A binder at this site on the putative pterin-4-alpha-carbinolamine dehydratase of Brucella melitensis biotype 2 has to satisfy different kinds of chemistry at once. A greasy helical face needs covering, a neighbouring strand offers backbone hydrogen bonds, and acidic residues and histidines line the margin.

Target sequence: MARNRLTESEMNEALRALDGWQKVDGREAITRSFKFKDFSTAFGFMAQAALYAEKLDHHPEWFNAYNRVDVTLATHSENGVTELDIKMARKMNAIAG

Starting minibinder, 63 residues: MSAKELFEALLLLIARGMLEMGFKDEETAKRAAKFARRNGYEVEEYKEDGLYWVKFLGRNFNQ

Here is the predicted structure of the unmutated complex.
């Protein structure tokens, strides 16, 4: 799979198809905040997303309090956003519904 | 495997990336942190805003 850093144009196009995701100010990364009914639902989301992350060998940075999960995706080795980050974001949106 | 053990195992899977998690219950937070450390994770713990926070700094940090 391609792991090259996306161009600004490529990233903007990808983000148009990724509901709720946006660029991180001052960093080459994308982020979204998810809100769930309760902790159990938020934990279930993270567990499912983590299994997909294992499949890709590509892991998010995340923060959880109660029903809130804040996710940041970046490819550190490329110092930017890659197709792996986009695949991860797409899967997270699908899991969350 | 008990429900607590399953929760702890899943938590380590989630923490393969950088994770910061706020727990309502101090004992649950301490147990999670202890389990993570036994499994080679570097972990920071602190209390803020009525929550017990555990920050997982990665499994390979001290290897």
């Amino acid at each position: 799979m391609a792991r090259n850093r996306l161009t600004e144009s490529e990233m903007n196009e990808a983000l148009r198809a990724l509901d709720g995701w946006q660029k991180v100010d001052g960093r080459e990364a994308i982020t979204r905040s998810f809100k769930f009914k309760d902790f159990s639902t938020a934990f279930g989301f993270m567990a499912q997303a983590a299994l997909y992350a294992e499949k890709l060998d590509h892991h998010p940075e995340w923060f959880n309090a109660y029903n809130r999960v804040d996710v940041t995706l970046a490819t550190h080795s490329e110092n930017g956003v890659t197709e792996l980050d986009i695949k991860m974001a797409r899967k997270m949106n699908a899991i969350a519904g | 495997m008990s429900a607590k053990e399953l929760f702890e195992a899943l938590l380590l899977l989630i923490a393969r990336g950088m994770l910061e998690m706020g727990f309502k219950d101090e004992e649950t937070a301490k147990r999670a942190a202890k389990f993570a450390r036994r499994n080679g994770y570097e972990v920071e713990e602190y209390k803020e805003d009525g929550l017990y926070w555990v920050k997982f700094l990665g499994r390979n940090f001290n290897q």

All structures and binding outcomes described here were predicted by a model, and none was measured. Initially, the binder's first helix lay against target Phe39, Phe43, Met46 and their neighbours, while binder residues 18 to 22 paired with the backbone of target Pro60, Trp62 and Asn64. A script made each variant from the best design so far.

## Variant 1: the first helix's end

Gly17→Ser and Leu19→Lys replaced a glycine that grazed target His59 and Pro60 and a loop leucine resting on target Trp62. The complex was predicted to be tighter than the starting one, and both edits were kept. Ser17 hydrogen-bonded to target Trp62 and the Pro60 backbone, while Lys19 paired its backbone with Trp62. These bonds probably secured the junction between helix and strand, although neither edit was tested alone.

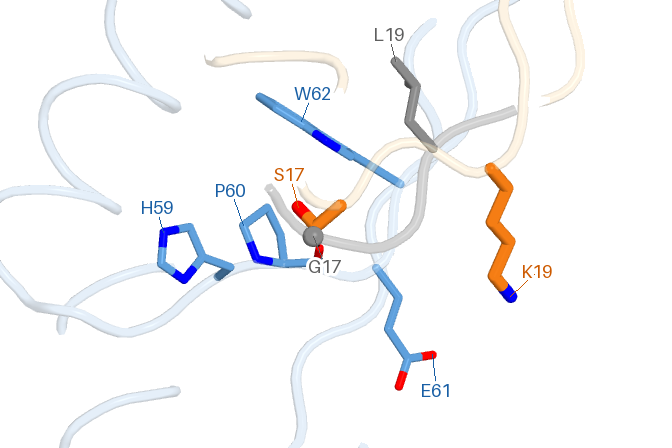
Gly17→Ser and Leu19→Lys, with old side chains gray, new ones orange, and target His59, Pro60, Glu61 and Trp62 blue. Here and below, any dashes link polar atoms that lie close in one sampled model; the discussion ignores those that don't recur across predictions.

## Variant 2: positions 14, 17 and 24

Ile14→Tyr, Ser17→Gln and Lys24→Val came together. Ile14 had nestled among target Phe43, Met46, Ala47 and Trp62, beside the serine's hydrogen bonds, and Lys24 had touched target Tyr66. According to the prediction, this variant bound far worse than the best design so far. It could not be placed reliably, perhaps because the larger residues at 14 and 17 crowded the helix off the surface.

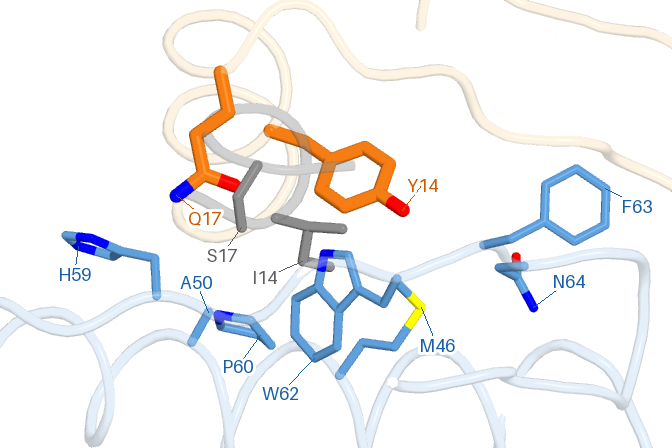
Ile14→Tyr and Ser17→Gln near target Met46, Pro60 and Trp62.

## Variant 3: helix, loop and sheet

Leu10→Ala, Lys19→Leu and Trp53→Phe altered residues that met, respectively, target Phe43 and Ala47, the Trp62 backbone, and Phe63 and Ala65. Computed binding was about as strong as before, and the edits were dropped. Ala10 still reached Phe43, and the other two preserved their contacts, suggesting some latitude at all three positions.

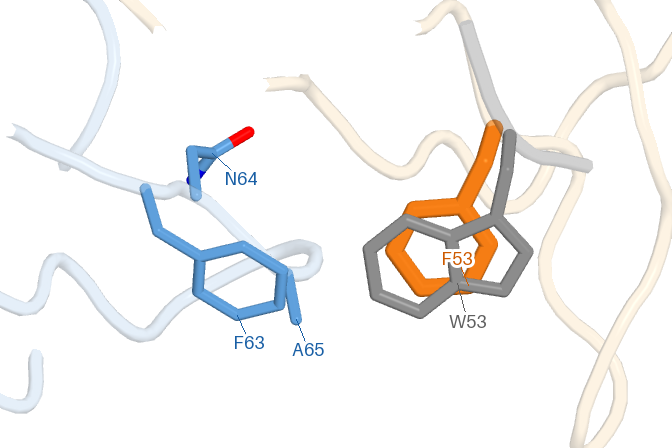
Trp53→Phe beside target Phe63, Asn64 and Ala65.

## Variant 4: the helix face

Leu13→Lys changed a residue lying on target Leu51 and Glu54, and Ile14→Ala shortened the side chain amid target Phe43, Met46, Ala47 and Trp62. In the modelled complex, binding was far less favorable, and no dependable arrangement emerged. Removing so much nonpolar surface probably cost more than a lysine near Glu54 could repay.

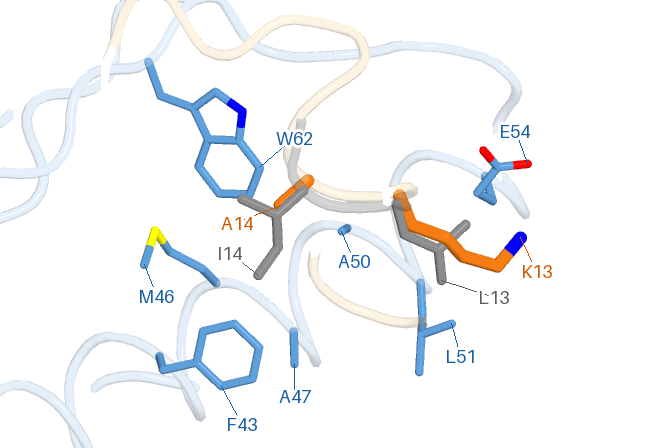
Leu13→Lys and Ile14→Ala with target Phe43, Met46, Leu51 and Glu54.

## Variant 5: position 17 and two loop sites

Ser17→Thr, at the partner of target Pro60 and Trp62, came with Tyr41→Phe and Arg59→Pro, where there was no lasting target contact. The model suggested little effect on recognition, so none was retained. Thr17 held the Trp62 bond and leaned on target His59, but lacked the Pro60 bond. Gains and losses may have cancelled.

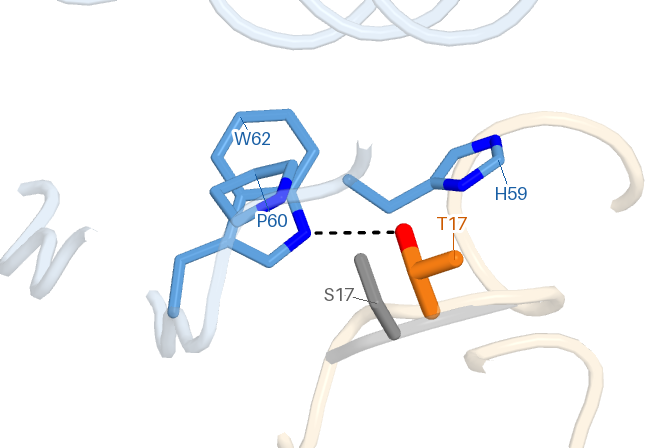
Ser17→Thr with target His59, Pro60 and Trp62.

## Variant 6: the first strand

Met21→Thr alone replaced a side chain touching target Phe39 and Asn64. The predicted complex was far weaker than with the best design so far, and its geometry was uncertain. Threonine generally suits strands, so the likelier trouble was that a short, polar side chain could not reach and cover the hydrophobic patch.

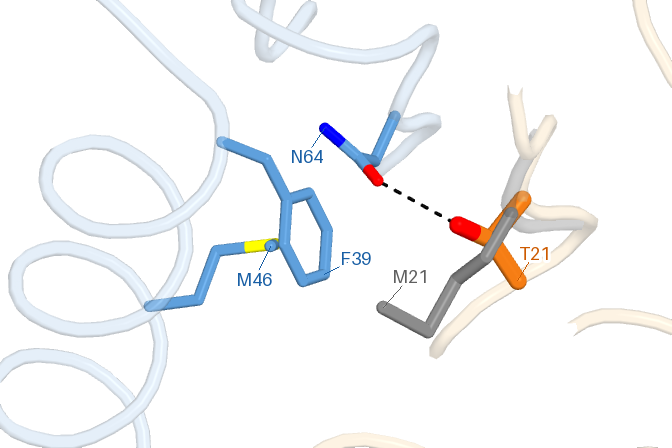
Met21→Thr with target Phe39, Met46 and Asn64.

## Variant 7: positions 7, 21 and 24

Phe7→Met, Met21→Asn and Lys24→Val all affected partners of target aromatics: Phe7 had met Phe39 and Phe43, Met21 had met Phe39, and Lys24 had met Tyr66. The variant was predicted to bind far worse. There were no trustworthy contacts to read. Another short, polar residue at 21 fitted the previous result, though the other edits could have contributed.

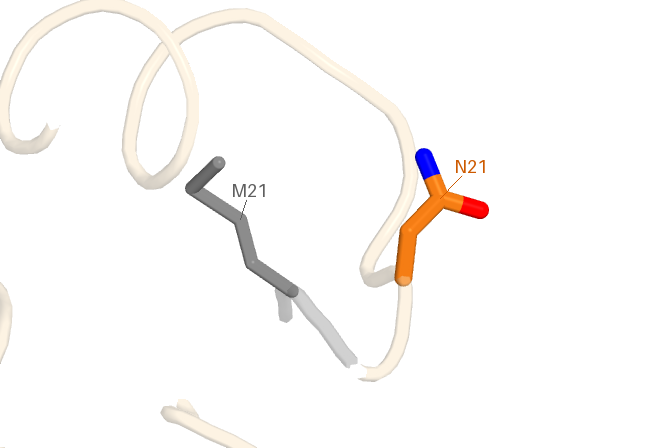
Met21→Asn, with the old binder laid onto the new pose and no target residue near enough to draw.

## Variant 8: the sheet and terminus

The edits were Glu20→Ala, Trp53→Phe and Gln63→Asn. Glu20 and Trp53 had both rested on target Phe63, with Trp53 also on target Ala65, while binder Gln63 had no regular partner. Binding was computed to be stronger, and all three were carried forward. The edited positions kept the same contacts, and binder Leu51 now reached target Tyr66. Less charge and bulk around Phe63 may have let the sheet settle, but no single edit could be credited.

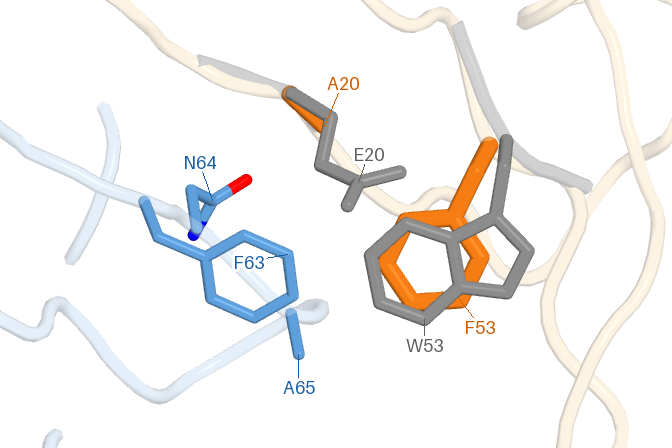
Glu20→Ala and Trp53→Phe against target Phe63, Asn64 and Ala65.

## Variant 9: a loop glycine

Gly58→Asn changed a loop residue without persistent target contact. Modelled binding was slightly more favorable, making this the best design so far. Asn58 found no steady partner either; elsewhere, binder Met21 gained target Met46 and binder Arg16 lost target His59. The contacts did not clearly explain the gain, though replacing glycine might have restrained the loop.

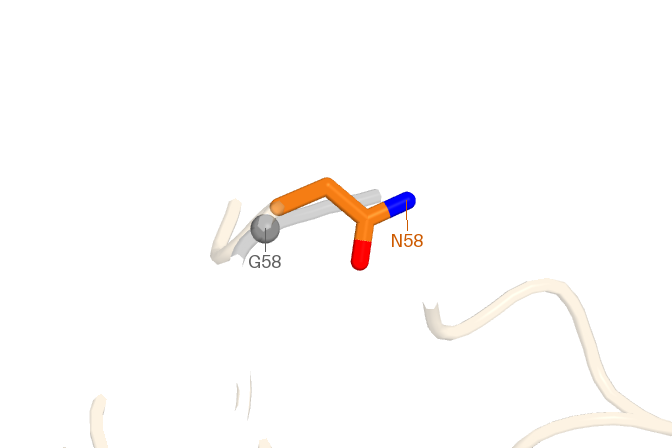
Gly58→Asn, with no target residue close enough to show.

## Variant 10: the second helix

Lys34→Arg altered a position that did not engage the target. The model suggested essentially unchanged recognition, and lysine stayed. Arginine also remained out of contact and preserved the charge, which probably explains the indifference.

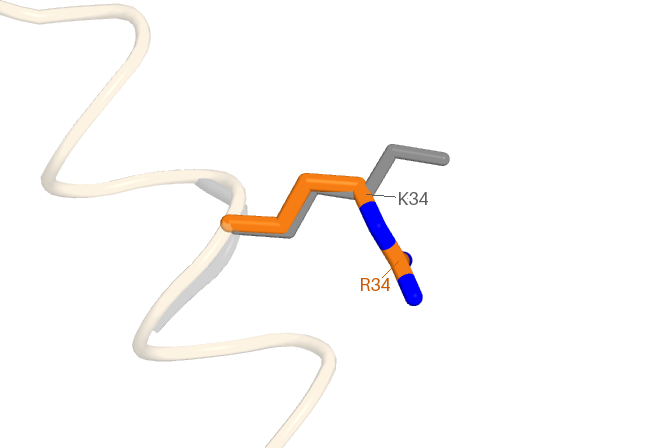
Lys34→Arg, with no target residue within drawing range.

## Variant 11: positions 10 and 63

Leu10→Ala trimmed the leucine on target Phe43 and Ala47. Asn63→Gln lengthened the binder's last residue, which by now hydrogen-bonded to target Glu61 and His76. The complex was predicted to be about equally tight, and neither edit was adopted. Ala10 retained Phe43, while Gln63 held Glu61 and touched target Thr75. Neighbouring tail contacts with target Asp57 and His59 were lost, hinting that the tail could rearrange cheaply.

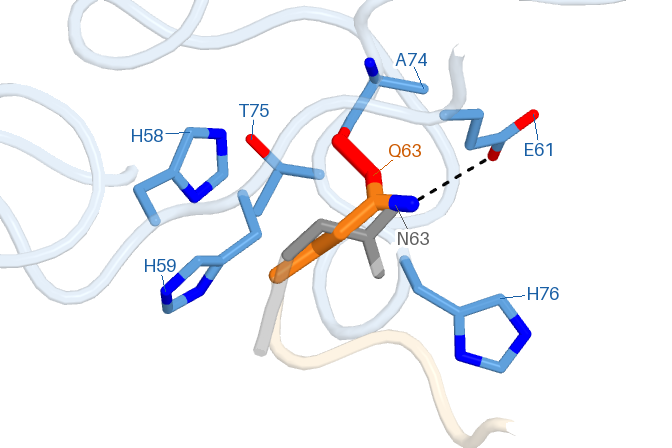
Asn63→Gln near target Glu61, Thr75 and His76.

## Variant 12: the junction and tail

Ser17→Gly, Lys19→Glu and Asn62→Ser changed three hydrogen-bonding residues. Their target partners had been Pro60 and Trp62 for the serine, Trp62 for the lysine, and Asp57 and His59 for the asparagine. The prediction had this variant binding worse. Gly17 only brushed the surface, Ser62 lost Asp57, and Glu19 sat close to target Glu61. Both missing hydrogen bonds and charge repulsion were plausible causes.

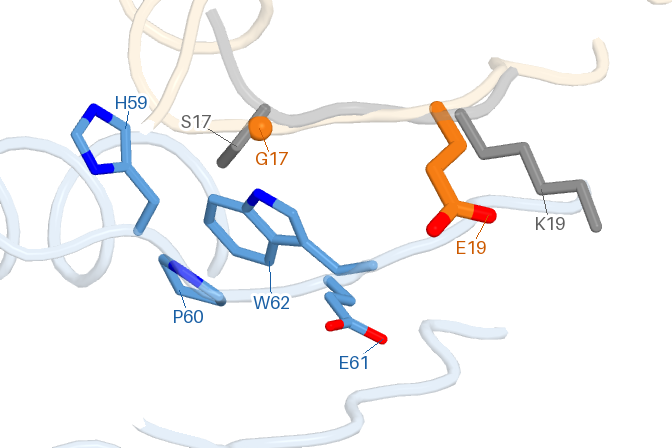
Ser17→Gly and Lys19→Glu beside target Pro60, Glu61 and Trp62.

## Variant 13: two methionines

Met18→Ile and Met21→Leu replaced one methionine lying along target Trp62, Phe63 and Asn64 and another against target Phe39, Phe43 and Met46. Expected binding strength was about the same, so the methionines remained. Ile18 kept Trp62 and Phe63, and Leu21 met Met46 and Asn64. Set beside threonine and asparagine, leucine suggested that position 21 needed a sizeable hydrophobic group, though not necessarily methionine.

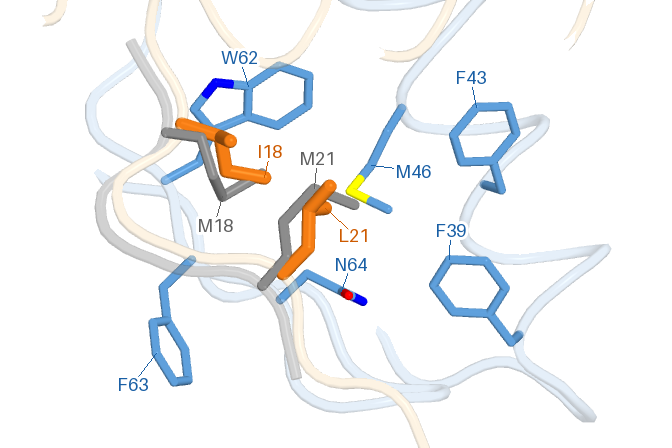
Met18→Ile and Met21→Leu among target Phe39, Met46, Trp62 and Phe63.

## Variant 14: positions 17, 61 and 62

Ser17→Thr revisited the partner of target Pro60 and Trp62. It came with Phe61→Pro and Asn62→Ser, where both old residues had touched target His59 and the asparagine also bonded to target Asp57. Binding was slightly less favorable in the model. Thr17 lacked the Pro60 bond, Pro61 scarcely reached His59, and Ser62 bonded only to His59. Several small losses may have added up.

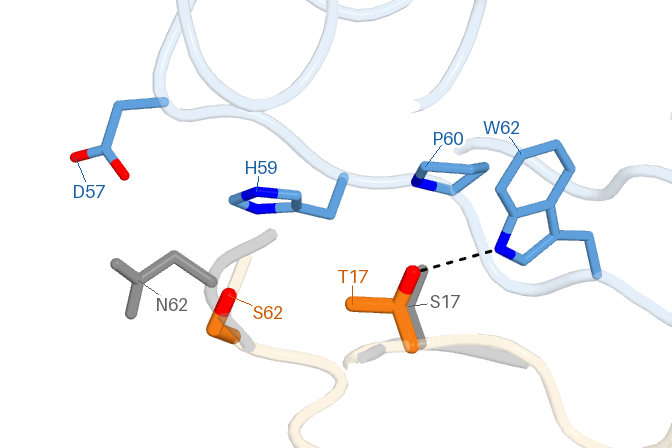
Ser17→Thr and Asn62→Ser with target Asp57, His59, Pro60 and Trp62.

## Variant 15: valine and tyrosine

Leu10→Val changed the residue on target Phe43 and Ala47, and Asn62→Tyr the one bonded to target Asp57 and His59. The model suggested that the pair slightly hindered recognition. Val10 preserved both contacts, whereas Tyr62 gave up the hydrogen bonds and lay against target His76 and Ser77. That exchange may have been a poor one, although it was not tested separately.

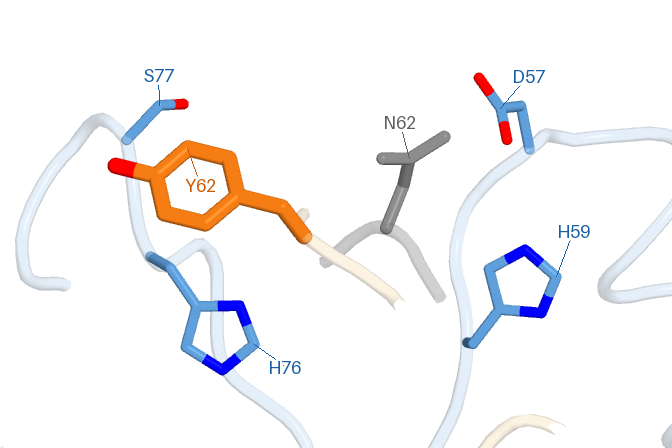
Asn62→Tyr with target Asp57, His59, His76 and Ser77.

## Variant 16: both ends of the chain

Ser2→Thr, at a position without a steady partner, accompanied Leu10→Ala beside target Phe43 and Ala47 and Asn62→Ser beside target Asp57 and His59. The predicted complex was about as tight as with the best design so far, which stood. Ala10 kept Phe43, and Ser62 still touched Asp57 and made the backbone bonds to His59. A small polar residue apparently could preserve the tail's path.

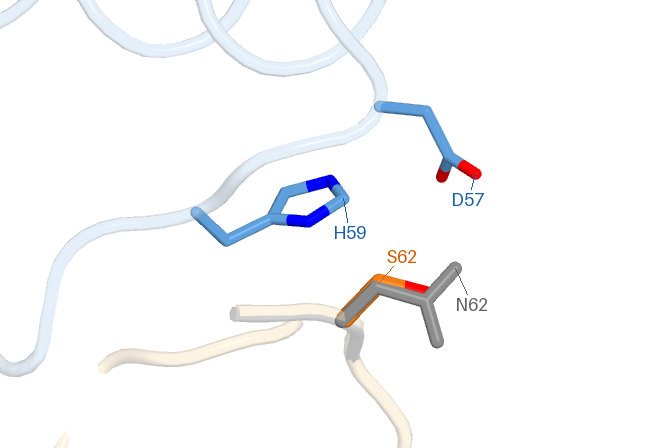
Asn62→Ser beside target Asp57 and His59.

## Variant 17: alanine and serine

Leu10→Ala and Asn62→Ser were then made at those same contacts, with Ser2 left alone. According to the prediction, binding was again little different, and the pair was not kept. Both residues behaved as in the preceding variant. The lost contact with target Ala47 and hydrogen bond to target Asp57 therefore seemed dispensable, at least in this combination.

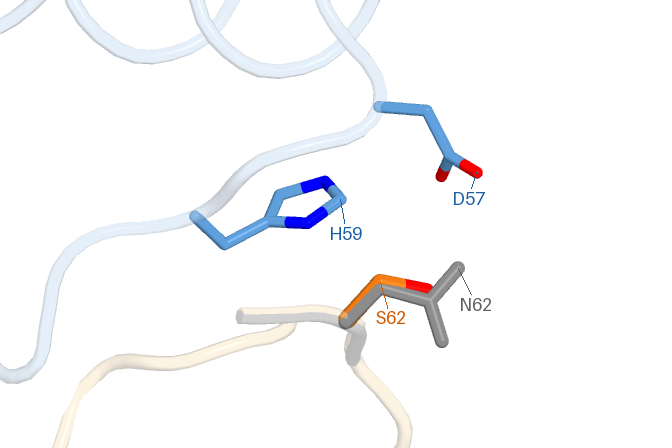
Asn62→Ser with target Asp57 and His59.

## Variant 18: positions 13, 16 and 20

Leu13→Ile, Arg16→His and Ala20→Thr replaced a leucine on target Leu51 and Glu54, an arginine salt-bridged to that glutamate, and an alanine against target Phe63 and Asn64. Computed binding was about equally strong, and the edits were left behind. Ile13 covered target Ala50 and Leu51, His16 hydrogen-bonded to target Glu54 and His59, and Thr20 maintained the strand pairing. The histidine's bonds may have compensated for the salt bridge.

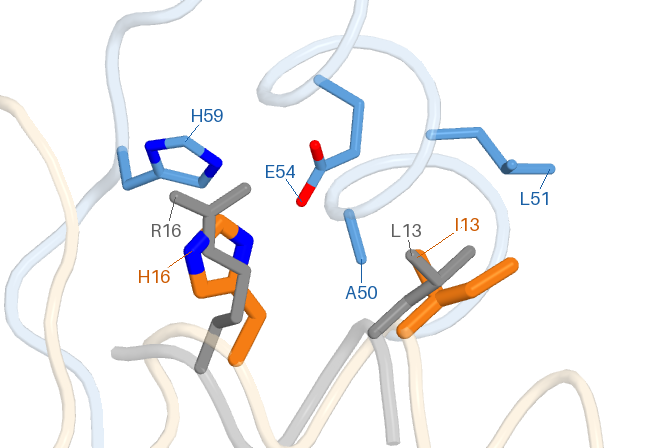
Leu13→Ile and Arg16→His near target Ala50, Leu51, Glu54 and His59.

## What the target wants

The best design overall was variant 9, predicted to bind far better than the start and with a confidently modelled interface. It carried Gly17→Ser, Leu19→Lys, Glu20→Ala, Trp53→Phe, Gly58→Asn and Gln63→Asn.

Final sequence: MSAKELFEALLLLIARSMKAMGFKDEETAKRAAKFARRNGYEVEEYKEDGLYFVKFLNRNFNN

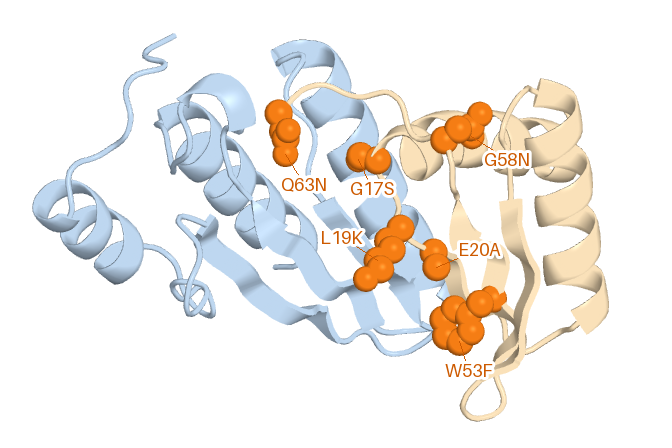
The final complex, with the target pale blue, the binder pale orange, and side chains that differ from the start as orange spheres.

The predictions favor a hydrophobic surface, built from binder Phe7, Leu13, Ile14 and Met21, over the target's helical face from Phe39 to Leu51. Position 21 appears to need nonpolar reach, as from methionine or leucine, and position 13 accepted leucine or isoleucine. Isoleucine is the safest choice at 14, since both larger and smaller replacements accompanied severe losses, always alongside other edits. Position 10 tolerated alanine.

Along the target's strand, the predictions favor backbone pairing by binder residues 19, 20 and 22, with nonpolar side chains at 18 and 53 and a small, uncharged one at 20 covering target Phe63. At the polar margin, they favor a small hydroxyl at binder position 17, a partner for target Glu54 at 16, and asparagine or serine at 62. They argue for caution with an acid at 19, near target Glu61, or a bulky ring at 62, and most firmly against a short, polar side chain at 21.